An arginine stood out on one strand of the target, a META domain protein from Pseudoroseomonas cervicalis, placing a long, positively charged side chain beside a patch of small and nonpolar residues.

Target sequence: MLGAGLLALLAGCASGSGDMASPLAGNWRLDSLGGVALRADGPRAASVEFGPQGRLMGSGGCNRLAGSYSQSGSSLTIGPVASTRMACPDPVATQNETAFLAALQAVASYRYEAGRLILLDARGQPLATLTGP

Starting minibinder, 90 residues: MEELIESEEEAIELSKEKLRELKENGASKEIYDAVKRLFLKDLKEMIREGYLEYGPPDLDVPTDDPVVLSIVEDMVSIFNRFRESRLRRQ

In silico complex, binder last:
Amino acid sequence: MLGAGLLALLAGCASGSGDMASPLAGNWRLDSLGGVALRADGPRAASVEFGPQGRLMGSGGCNRLAGSYSQSGSSLTIGPVASTRMACPDPVATQNETAFLAALQAVASYRYEAGRLILLDARGQPLATLTGP
Amino acid sequence: MEELIESEEEAIELSKEKLRELKENGASKEIYDAVKRLFLKDLKEMIREGYLEYGPPDLDVPTDDPVVLSIVEDMVSIFNRFRESRLRRQ
């Protein structure tokens, strides 16, 4: 009867080591930090882009960010991040930017749910939820 | 005494010289690439988006190497000497 076996072998197709189509690729806009949704009418939304060759770039809302990341499966580590340091025009924007930068430095893994990228800390707790293009 | 930098093109060329100094003075590839992107890609965009009015920018680079930090400070000075020139012409 059947063999079952099975065949879940499909897959790992994802790849070479480098991801030919990394699920992180692209520019992700920050929707929430620590489960708190950010206001739509605040300063420019924070964002992060995971580029080729482990390049990270983005914006904290007021300031631009540049750095590195590494990924293996669902594990994600953000390396050193340089940023501009200008005063935000608005204290809420400053608080949001500071929290976003802290969240990026705490990332240990990620997952996708319903078209969103969720960044997780080392205990698997949500740090940030982001929307793709 | 700091001389102002009157043109965007001059600011970009001086910034490229400082990027070469970073590379020659042992900045890691991660630091060099990040600084290069912040200065070469974003300089025009920050000026055009009106960041000049937010106050003088600085750069937070995640290293404690004093030679690298000194070169980064020189790059920030180039930007601010150009920014000041543009504010005076307003």
């Amino acid at each position: 009867m059947l063999g079952a076996g099975l065949l879940a072998l499909l897959a790992g197709c994802a790849s070479g080591s480098g991801d030919m189509a990394s699920p992180l690729a692209g520019n992700w806009r920050l929707d929430s930090l620590g489960g708190v949704a950010l206001r739509a009418d605040g300063p420019r939304a924070a964002s992060v882009e995971f580029g080729p060759q482990g390049r990270l770039m983005g914006s904290g809302g007021c300031n631009r960010l540049a750095g590195s990341y590494s990924q293996s499966g669902s594990s994600l580590t953000i390396g050193p991040v340089a940023s501009t340091r200008m005063a935000c025009p608005d204290p809420v924007a400053t608080q949001n930017e500071t929290a976003f930068l802290a969240a990026l430095q705490a990332v240990a893994s990620y997952r996708y749910e319903a078209g969103r990228l969720i960044l997780l800390d080392a205990r698997g707790q949500p740090l940030a939820t982001l929307t793709g293009p | 005494m700091e001389e102002l930098i009157e043109s965007e093109e001059e600011a970009i060329e001086l910034s490229k010289e400082k990027l070469r100094e970073l590379k020659e003075n042992g900045a890691s590839k991660e630091i060099y690439d990040a600084v290069k992107r912040l200065f070469l890609k974003d300089l025009k965009e920050m000026i055009r988006e009106g960041y000049l009015e937010y106050g003088p920018p600085d750069l937070d680079v995640p290293t404690d190497d004093p030679v690298v930090l000194s070169i980064v400070e020189d790059m920030v000075s180039i930007f601010n000497r150009f920014r000041e020139s543009r504010l005076r012409r307003q």

All structures and binding outcomes here were computed, and none was measured.

That arginine, target R64, initially formed salt bridges with D42, E45 and E49 on the binder's second helix. From the same helix, L38 lay against target R64, L65, A66, A82 and S83. The binder loop that followed ran alongside the target, with D58 and D60 making backbone hydrogen bonds to target R85 and S83, respectively. Every mutation below was made in the binder, starting from the running best.

## Variant 1: R37Y+Y54F

Once R37Y+Y54F was made, binding was expected to stay level with the starting design, which was kept. Tyrosine at helix position 37 still touched target M57 and A66 and removed a positive charge near target R55. Loop residue 54 shifted from target P89 to M86, while binder Y51 lost its hydrogen bond to target R44. Gains and losses may have cancelled.

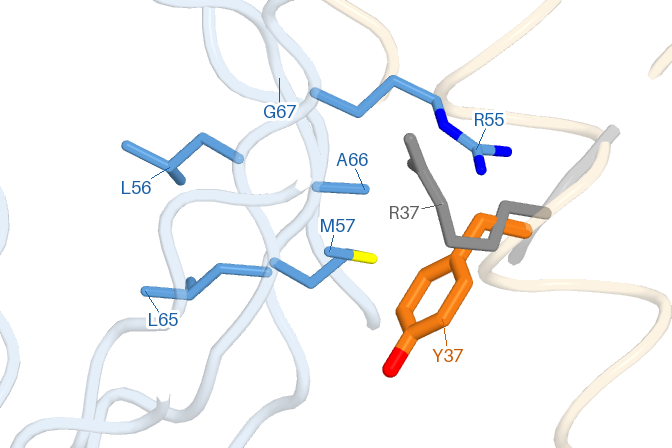
R37Y near target R55, M57 and A66, with the old side chain gray, the new one orange and target residues blue. Throughout, dashed lines are the polar contacts of just the one model drawn; the text counts only contacts that most of the models share.

## Variant 2: E45D+L59G

Introduced into the binder, E45D+L59G gave a severely compromised predicted affinity. Helix residue E45 had paired with target R64, and loop residue L59 had rested on target T84. The variant could not be placed reliably, so its contacts were unknown. Glycine may have removed packing and loosened the loop, but neither mutation was tested alone.

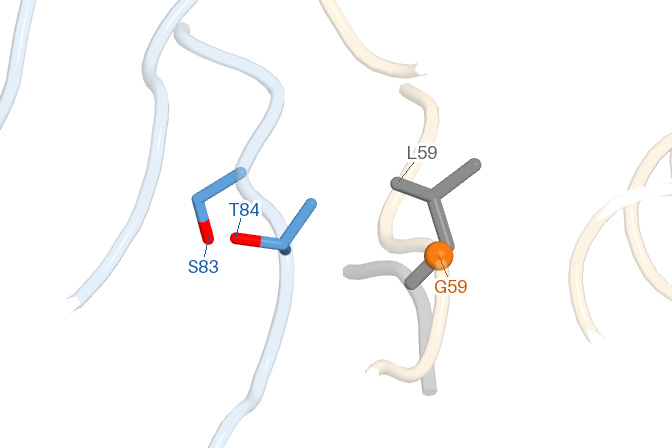
L59G beside target S83 and T84.

## Variant 3: R37Q+Y51I+D60L

Following R37Q+Y51I+D60L, predicted binding was enhanced, and this became the running best. Neutral Q37 touched target A66 and plausibly relieved repulsion from target R55. In the loop, I51 kept contact with target M86 but gave up tyrosine's hydrogen bonds to target R44 and C62. L60 retained the backbone bond to target S83 without the salt bridge to R85. No single mutation could be credited.

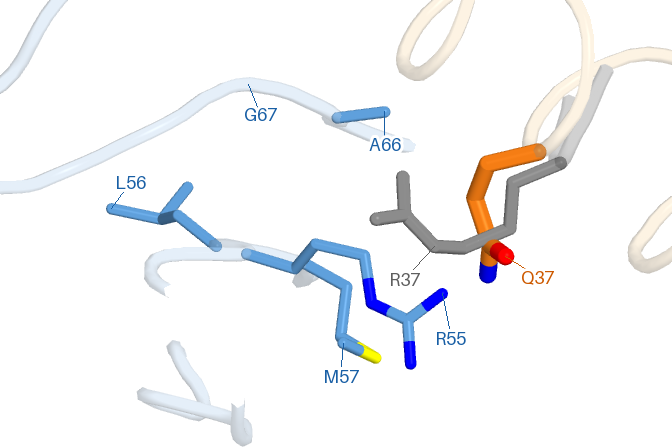
R37Q with target R55, M57 and A66.

## Variant 4: P56Y+V61I

In this binder, P56Y+V61I reduced predicted binding. Loop residue P56 had grazed target R85, whereas tyrosine found no stable partner; position 61 only brushed target A82 either way. The contacts explained little, although losing proline may have made the loop less rigid.

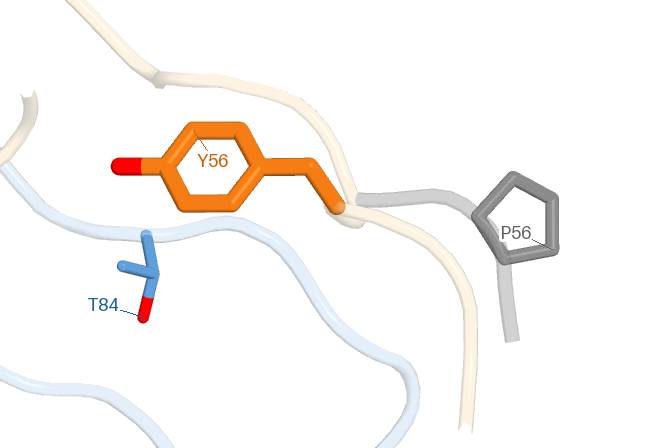
P56Y near target T84, with the old binder laid onto the new pose.

## Variant 5: S70R

With S70R in place, binding was expected to increase, and the mutation was carried forward. Position 70 lay on the third helix, where neither serine nor arginine made lasting contact with the target. The contacts therefore did not explain the gain.

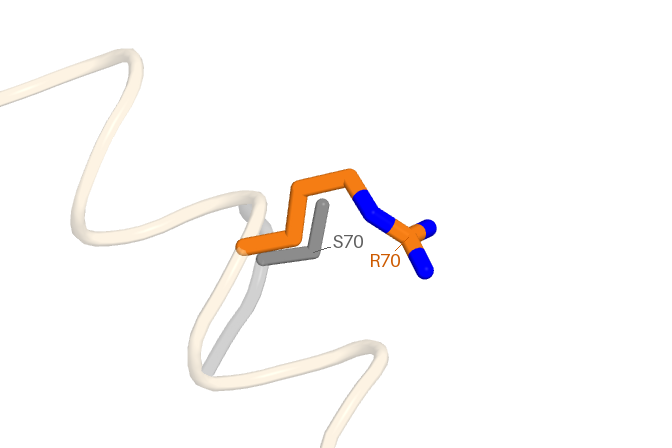
S70R, with no target residue close enough to be drawn.

## Variant 6: Q37L

Introduced alone, Q37L gave a much weaker predicted affinity. In the running best, Q37 lay against target M57 and A66, but leucine only skimmed A66. Salt bridges from binder E49 to target R64 and from binder D58 to target R85 also disappeared. A more hydrophobic side chain did not guarantee better packing, even beside nonpolar partners.

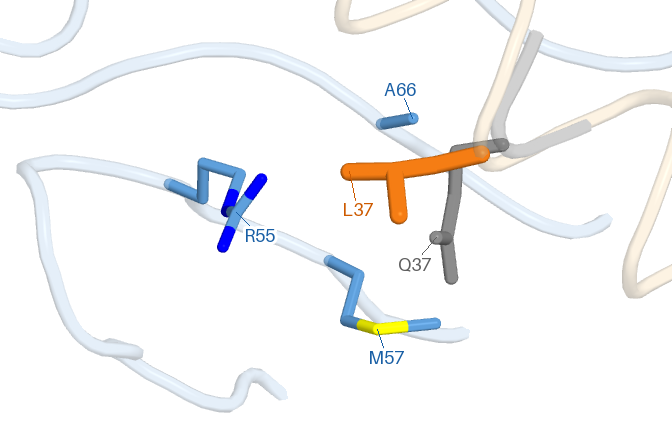
Q37L near target R55, M57 and A66.

## Variant 7: P57V+L60E

Following P57V+L60E, modelled binding was enhanced, and both loop mutations were kept. Proline had made only glancing contact with target R85 and M86, whereas valine settled against T84 and M86. E60 preserved the backbone bond to target S83 and added packing and a salt bridge with R85. Either nonpolar contact or restored charge pairing could have helped.

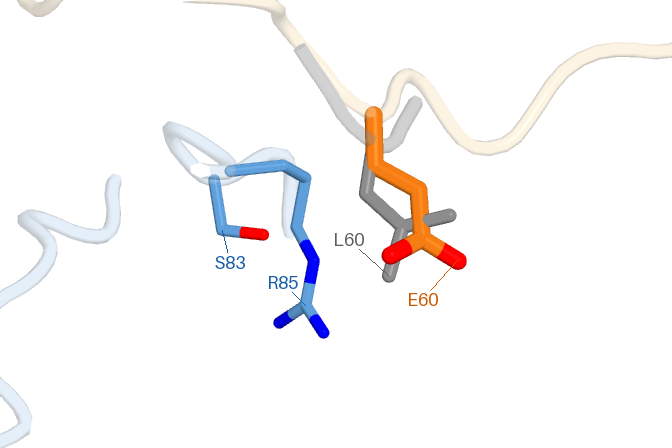
L60E beside target S83 and R85.

## Variant 8: Q37L

In this updated binder, Q37L reduced predicted binding. This time leucine retained glutamine's contacts with target M57 and A66, and binder Y54 gained a hydrogen bond to target R44. The contacts did not account for the decline; perhaps a polar tip suited this helix position better.

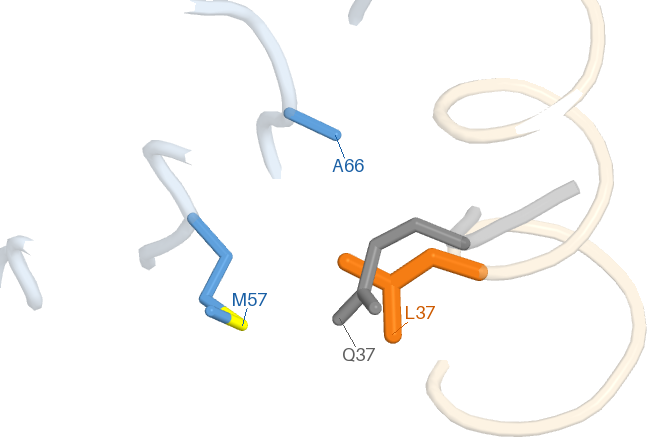
Q37L with target M57 and A66.

## Variant 9: D42N+E45D

Once D42N+E45D was made, binding was expected to fall far below the running best. Helix position 42 went from packing against target R64 to hydrogen bonding with it, and position 45 from a faint touch to a salt bridge. However, binder M46 and E49 lost their packing and salt bridge, respectively, with that arginine. The new interactions may have displaced more useful ones.

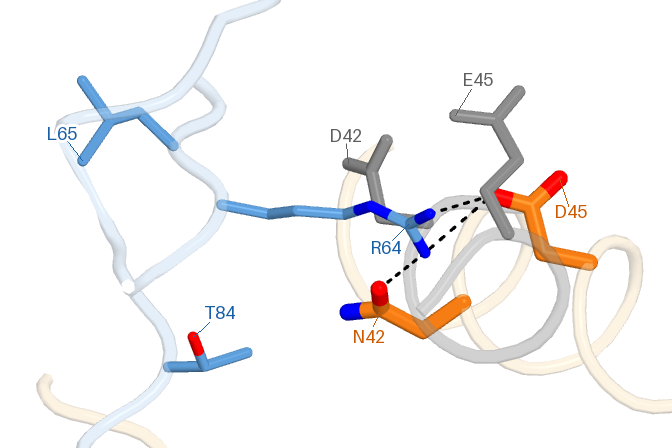
D42N+E45D near target R64, L65 and T84.

## Variant 10: E45W+V61I

Introduced together, E45W+V61I gave a sharply lower predicted affinity. Both larger side chains turned marginal contacts into packing, W45 against target R64 and I61 against target A82. Meanwhile, binder E49 lost its salt bridge to target R64, and binder V57 left target T84. Added bulk may have disturbed the neighbouring interactions.

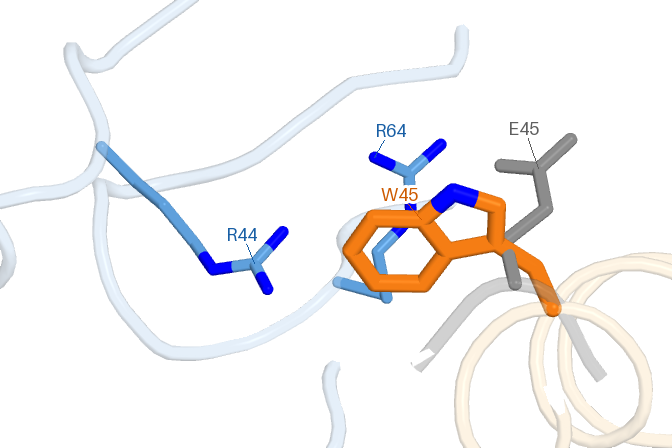
E45W beside target R44 and R64.

## Variant 11: D58E

Following D58E, computed binding was essentially unaltered, and the mutation was not kept. The longer loop side chain added packing against target R85 while the backbone bond to it persisted. Binder Y54 also gained a hydrogen bond to target R44, but these additions brought no evident benefit.

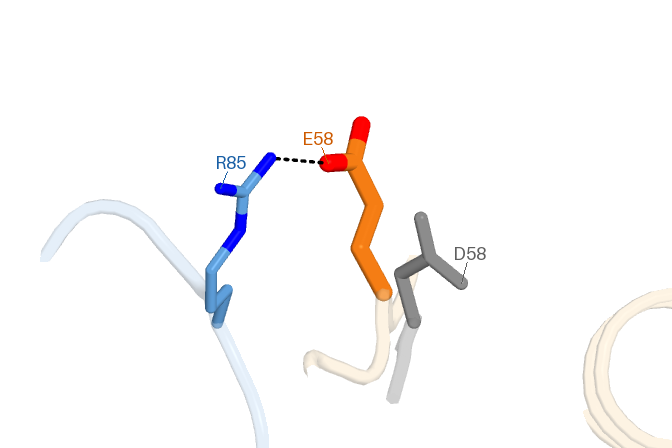
D58E next to target R85.

## Variant 12: D58E+L59V

In this binder, D58E+L59V boosted predicted binding and became the running best. E58 again lay along target R85, and V59 kept leucine's contact with target T84. Binder M46 now reached that threonine as binder V57 withdrew. Since D58E alone had been neutral, L59V appeared responsible, by itself or together with E58. Its beta-branched side chain may have favored an extended backbone.

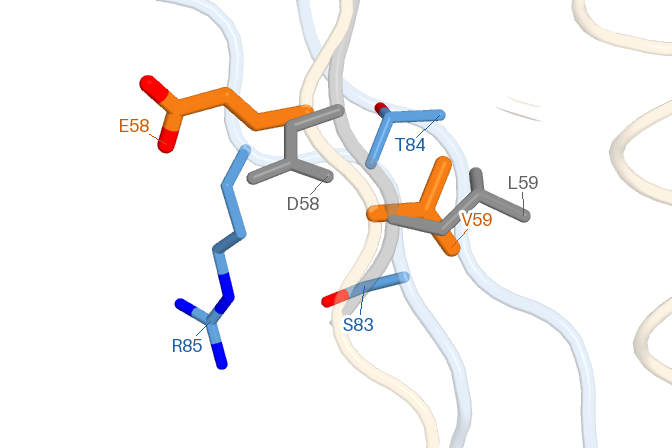
D58E+L59V along target S83, T84 and R85.

## Variant 13: L38E+V59N

With L38E+V59N in place, binding was expected to drop steeply. L38 had nestled among target R64, L65, A66, A82 and S83, and V59 had covered target T84. No dependable arrangement emerged for the variant. Burying charged or polar groups in place of hydrocarbon was probably costly, although the two effects were not separated.

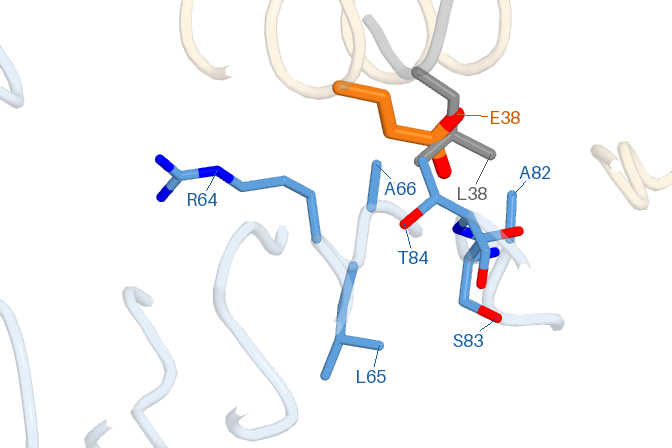
L38E among target R64, L65, A66, A82 and S83.

## Variant 14: E49D+I51E

Introduced into the binder, E49D+I51E gave a compromised predicted affinity. Shortening helix residue 49 reduced its salt bridge with target R64 to a slight touch. Loop residue 51 took over that pairing but left target C62, and the binder lost some packing against target T84 and M86. A relocated salt bridge apparently could not make up for these losses.

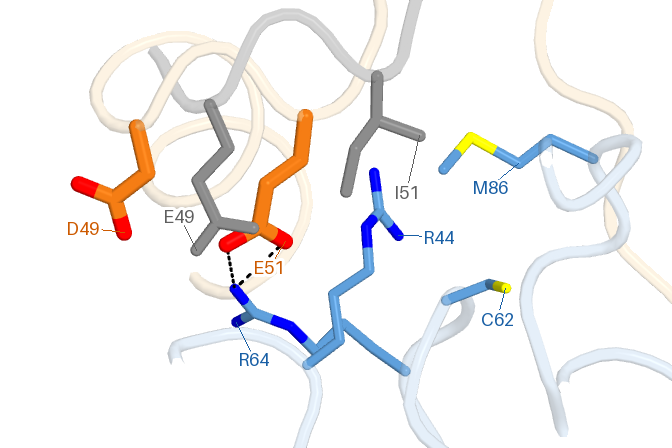
E49D+I51E with target R44, C62, R64 and M86.

## Variant 15: Q37L+L52F

Following Q37L+L52F, modelled binding was greatly reduced. L37 reached target R55 as well as M57 and A66, and loop residue F52 pressed against target M86, which leucine had hardly touched. Yet binder A34, L38 and V57 lost contact with target A66, L65 and M86, respectively. The local gains may have come at the expense of the wider fit.

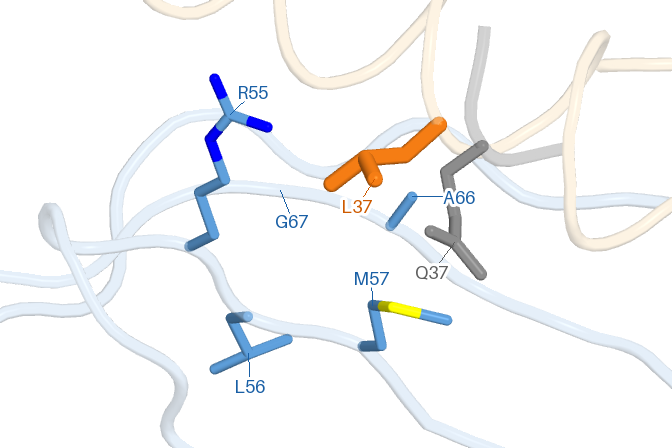
Q37L beside target R55, M57 and A66.

## Variant 16: I51F+Y54A+V59K

In this binder, I51F+Y54A+V59K reduced predicted binding severely. These loop positions had covered target C62 (I51 and Y54), P89 (Y54) and T84 (V59). The variant's placement was too uncertain to assign contacts. Extra bulk at 51, the missing ring at 54 or charge at 59 could each have contributed.

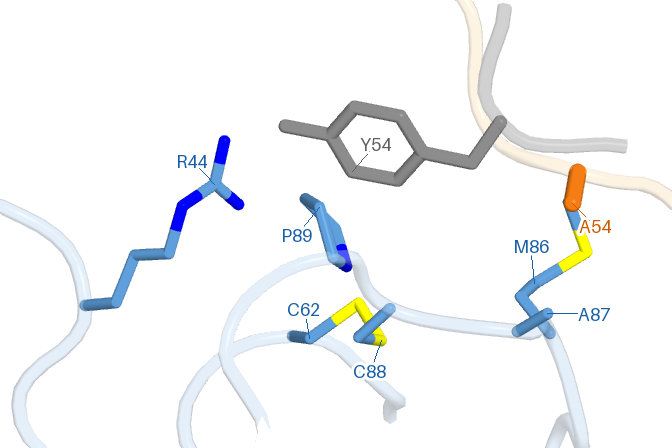
Y54A near target C62, M86 and P89, with the variant laid onto the earlier design's pose.

## Variant 17: Q37L+P62N

Once Q37L+P62N was made, binding was expected to decrease. L37 kept target M57 but lost A66. In the loop, asparagine exchanged proline's packing across target P80, V81 and A82 for a backbone hydrogen bond with V81, while binder V57 and V59 lost packing too. Because Q37L had been unfavorable alone, the share due to P62N was unclear.

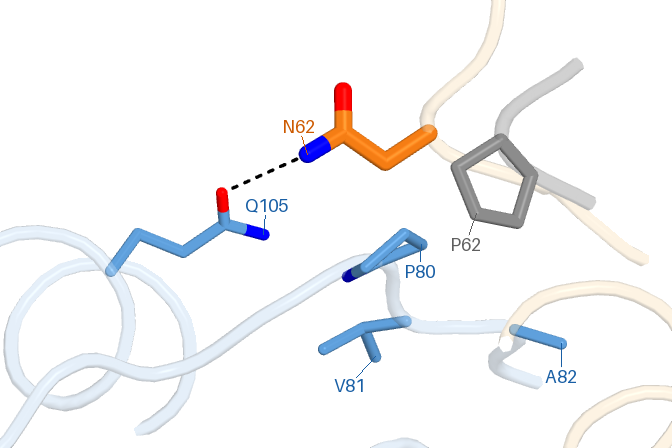
P62N near target P80, V81 and A82.

## Variant 18: A34V+I51V

Introduced together, A34V+I51V gave a far poorer predicted affinity. Helix residue 34 extended its contacts from target A66 to G67 and A82, while the shortened residue 51 moved from target C62 to M86. Valine may have crowded a close approach that suited alanine, or the lost cysteine contact may have mattered.

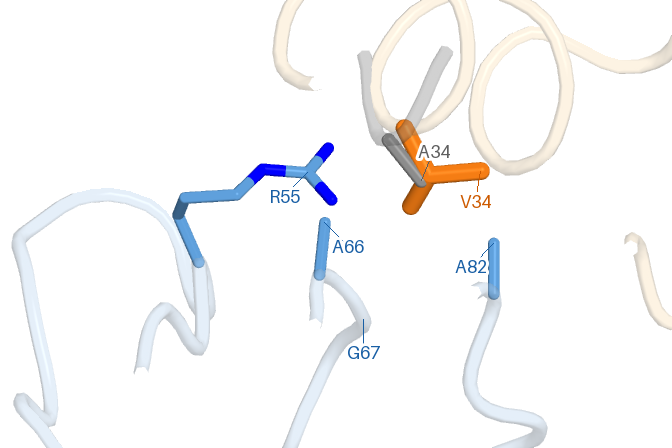
A34V with target A66, G67 and A82.

## Variant 19: K41E+P62N

Following K41E+P62N, computed binding was reduced. Helix position 41 had no persistent target partner before or after. N62 hydrogen bonded to the backbone of target V81 but kept only target P80 among proline's packing partners, and binder L38 traded target A66 for T84. Proline's ring may have served better than added hydrogen bonds, though P62N was never tested alone.

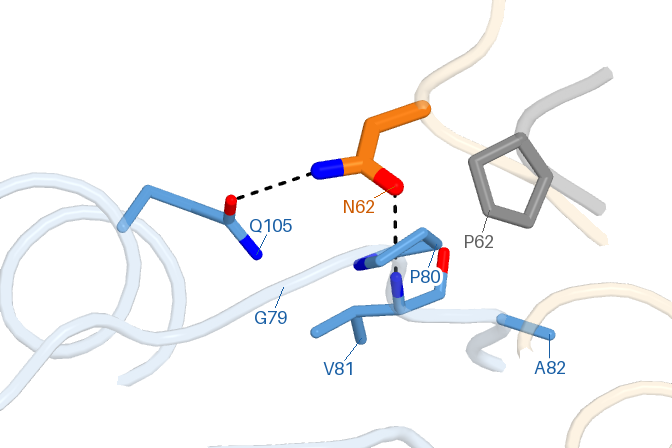
P62N beside target G79, P80, V81 and A82.

## What the target wanted

The overall best was variant 12, carrying R37Q+Y51I+P57V+D58E+L59V+D60E+S70R relative to the start. It was predicted to bind far better than the starting design, and its interface was modelled with confidence.

Final sequence: MEELIESEEEAIELSKEKLRELKENGASKEIYDAVKQLFLKDLKEMIREGILEYGPVEVEVPTDDPVVLRIVEDMVSIFNRFRESRLRRQ

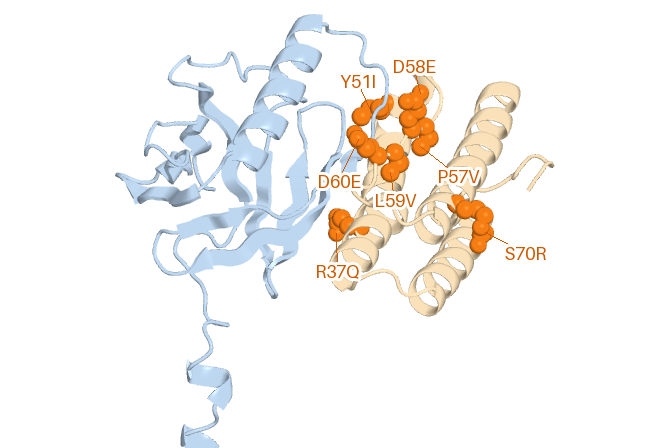
The final complex, with the target pale blue, the binder pale orange and side chains that differ from the start as orange spheres.

On the binder's second helix, the predictions favored hydrophobic L38 in the patch around target L65, A66 and A82, with small A34 and neutral, polar Q37 beside target A66. Target R64 was best served by packing from binder D42 and M46 and a glutamate at 49 long enough to form a salt bridge. Away from the interface, binder R70 was favored for reasons the contacts did not reveal.

In the binder loop, the predictions favored backbone hydrogen bonds from 58 and 60 to target R85 and S83, with glutamate at 60 also pairing with that arginine. Largely nonpolar side chains completed the surface: I51 and Y54 at target C62, V57 at target M86, compact V59 at target T84, and P62 across target P80 to A82.

The predictions most clearly disfavored leucine at binder position 37. With less certainty, because the mutations came in combinations, they also argued against charge at 38, glycine or polar residues at 59, extra bulk at 34, replacing proline at 56 or 62, and changes that broke the salt bridge between binder E49 and target R64.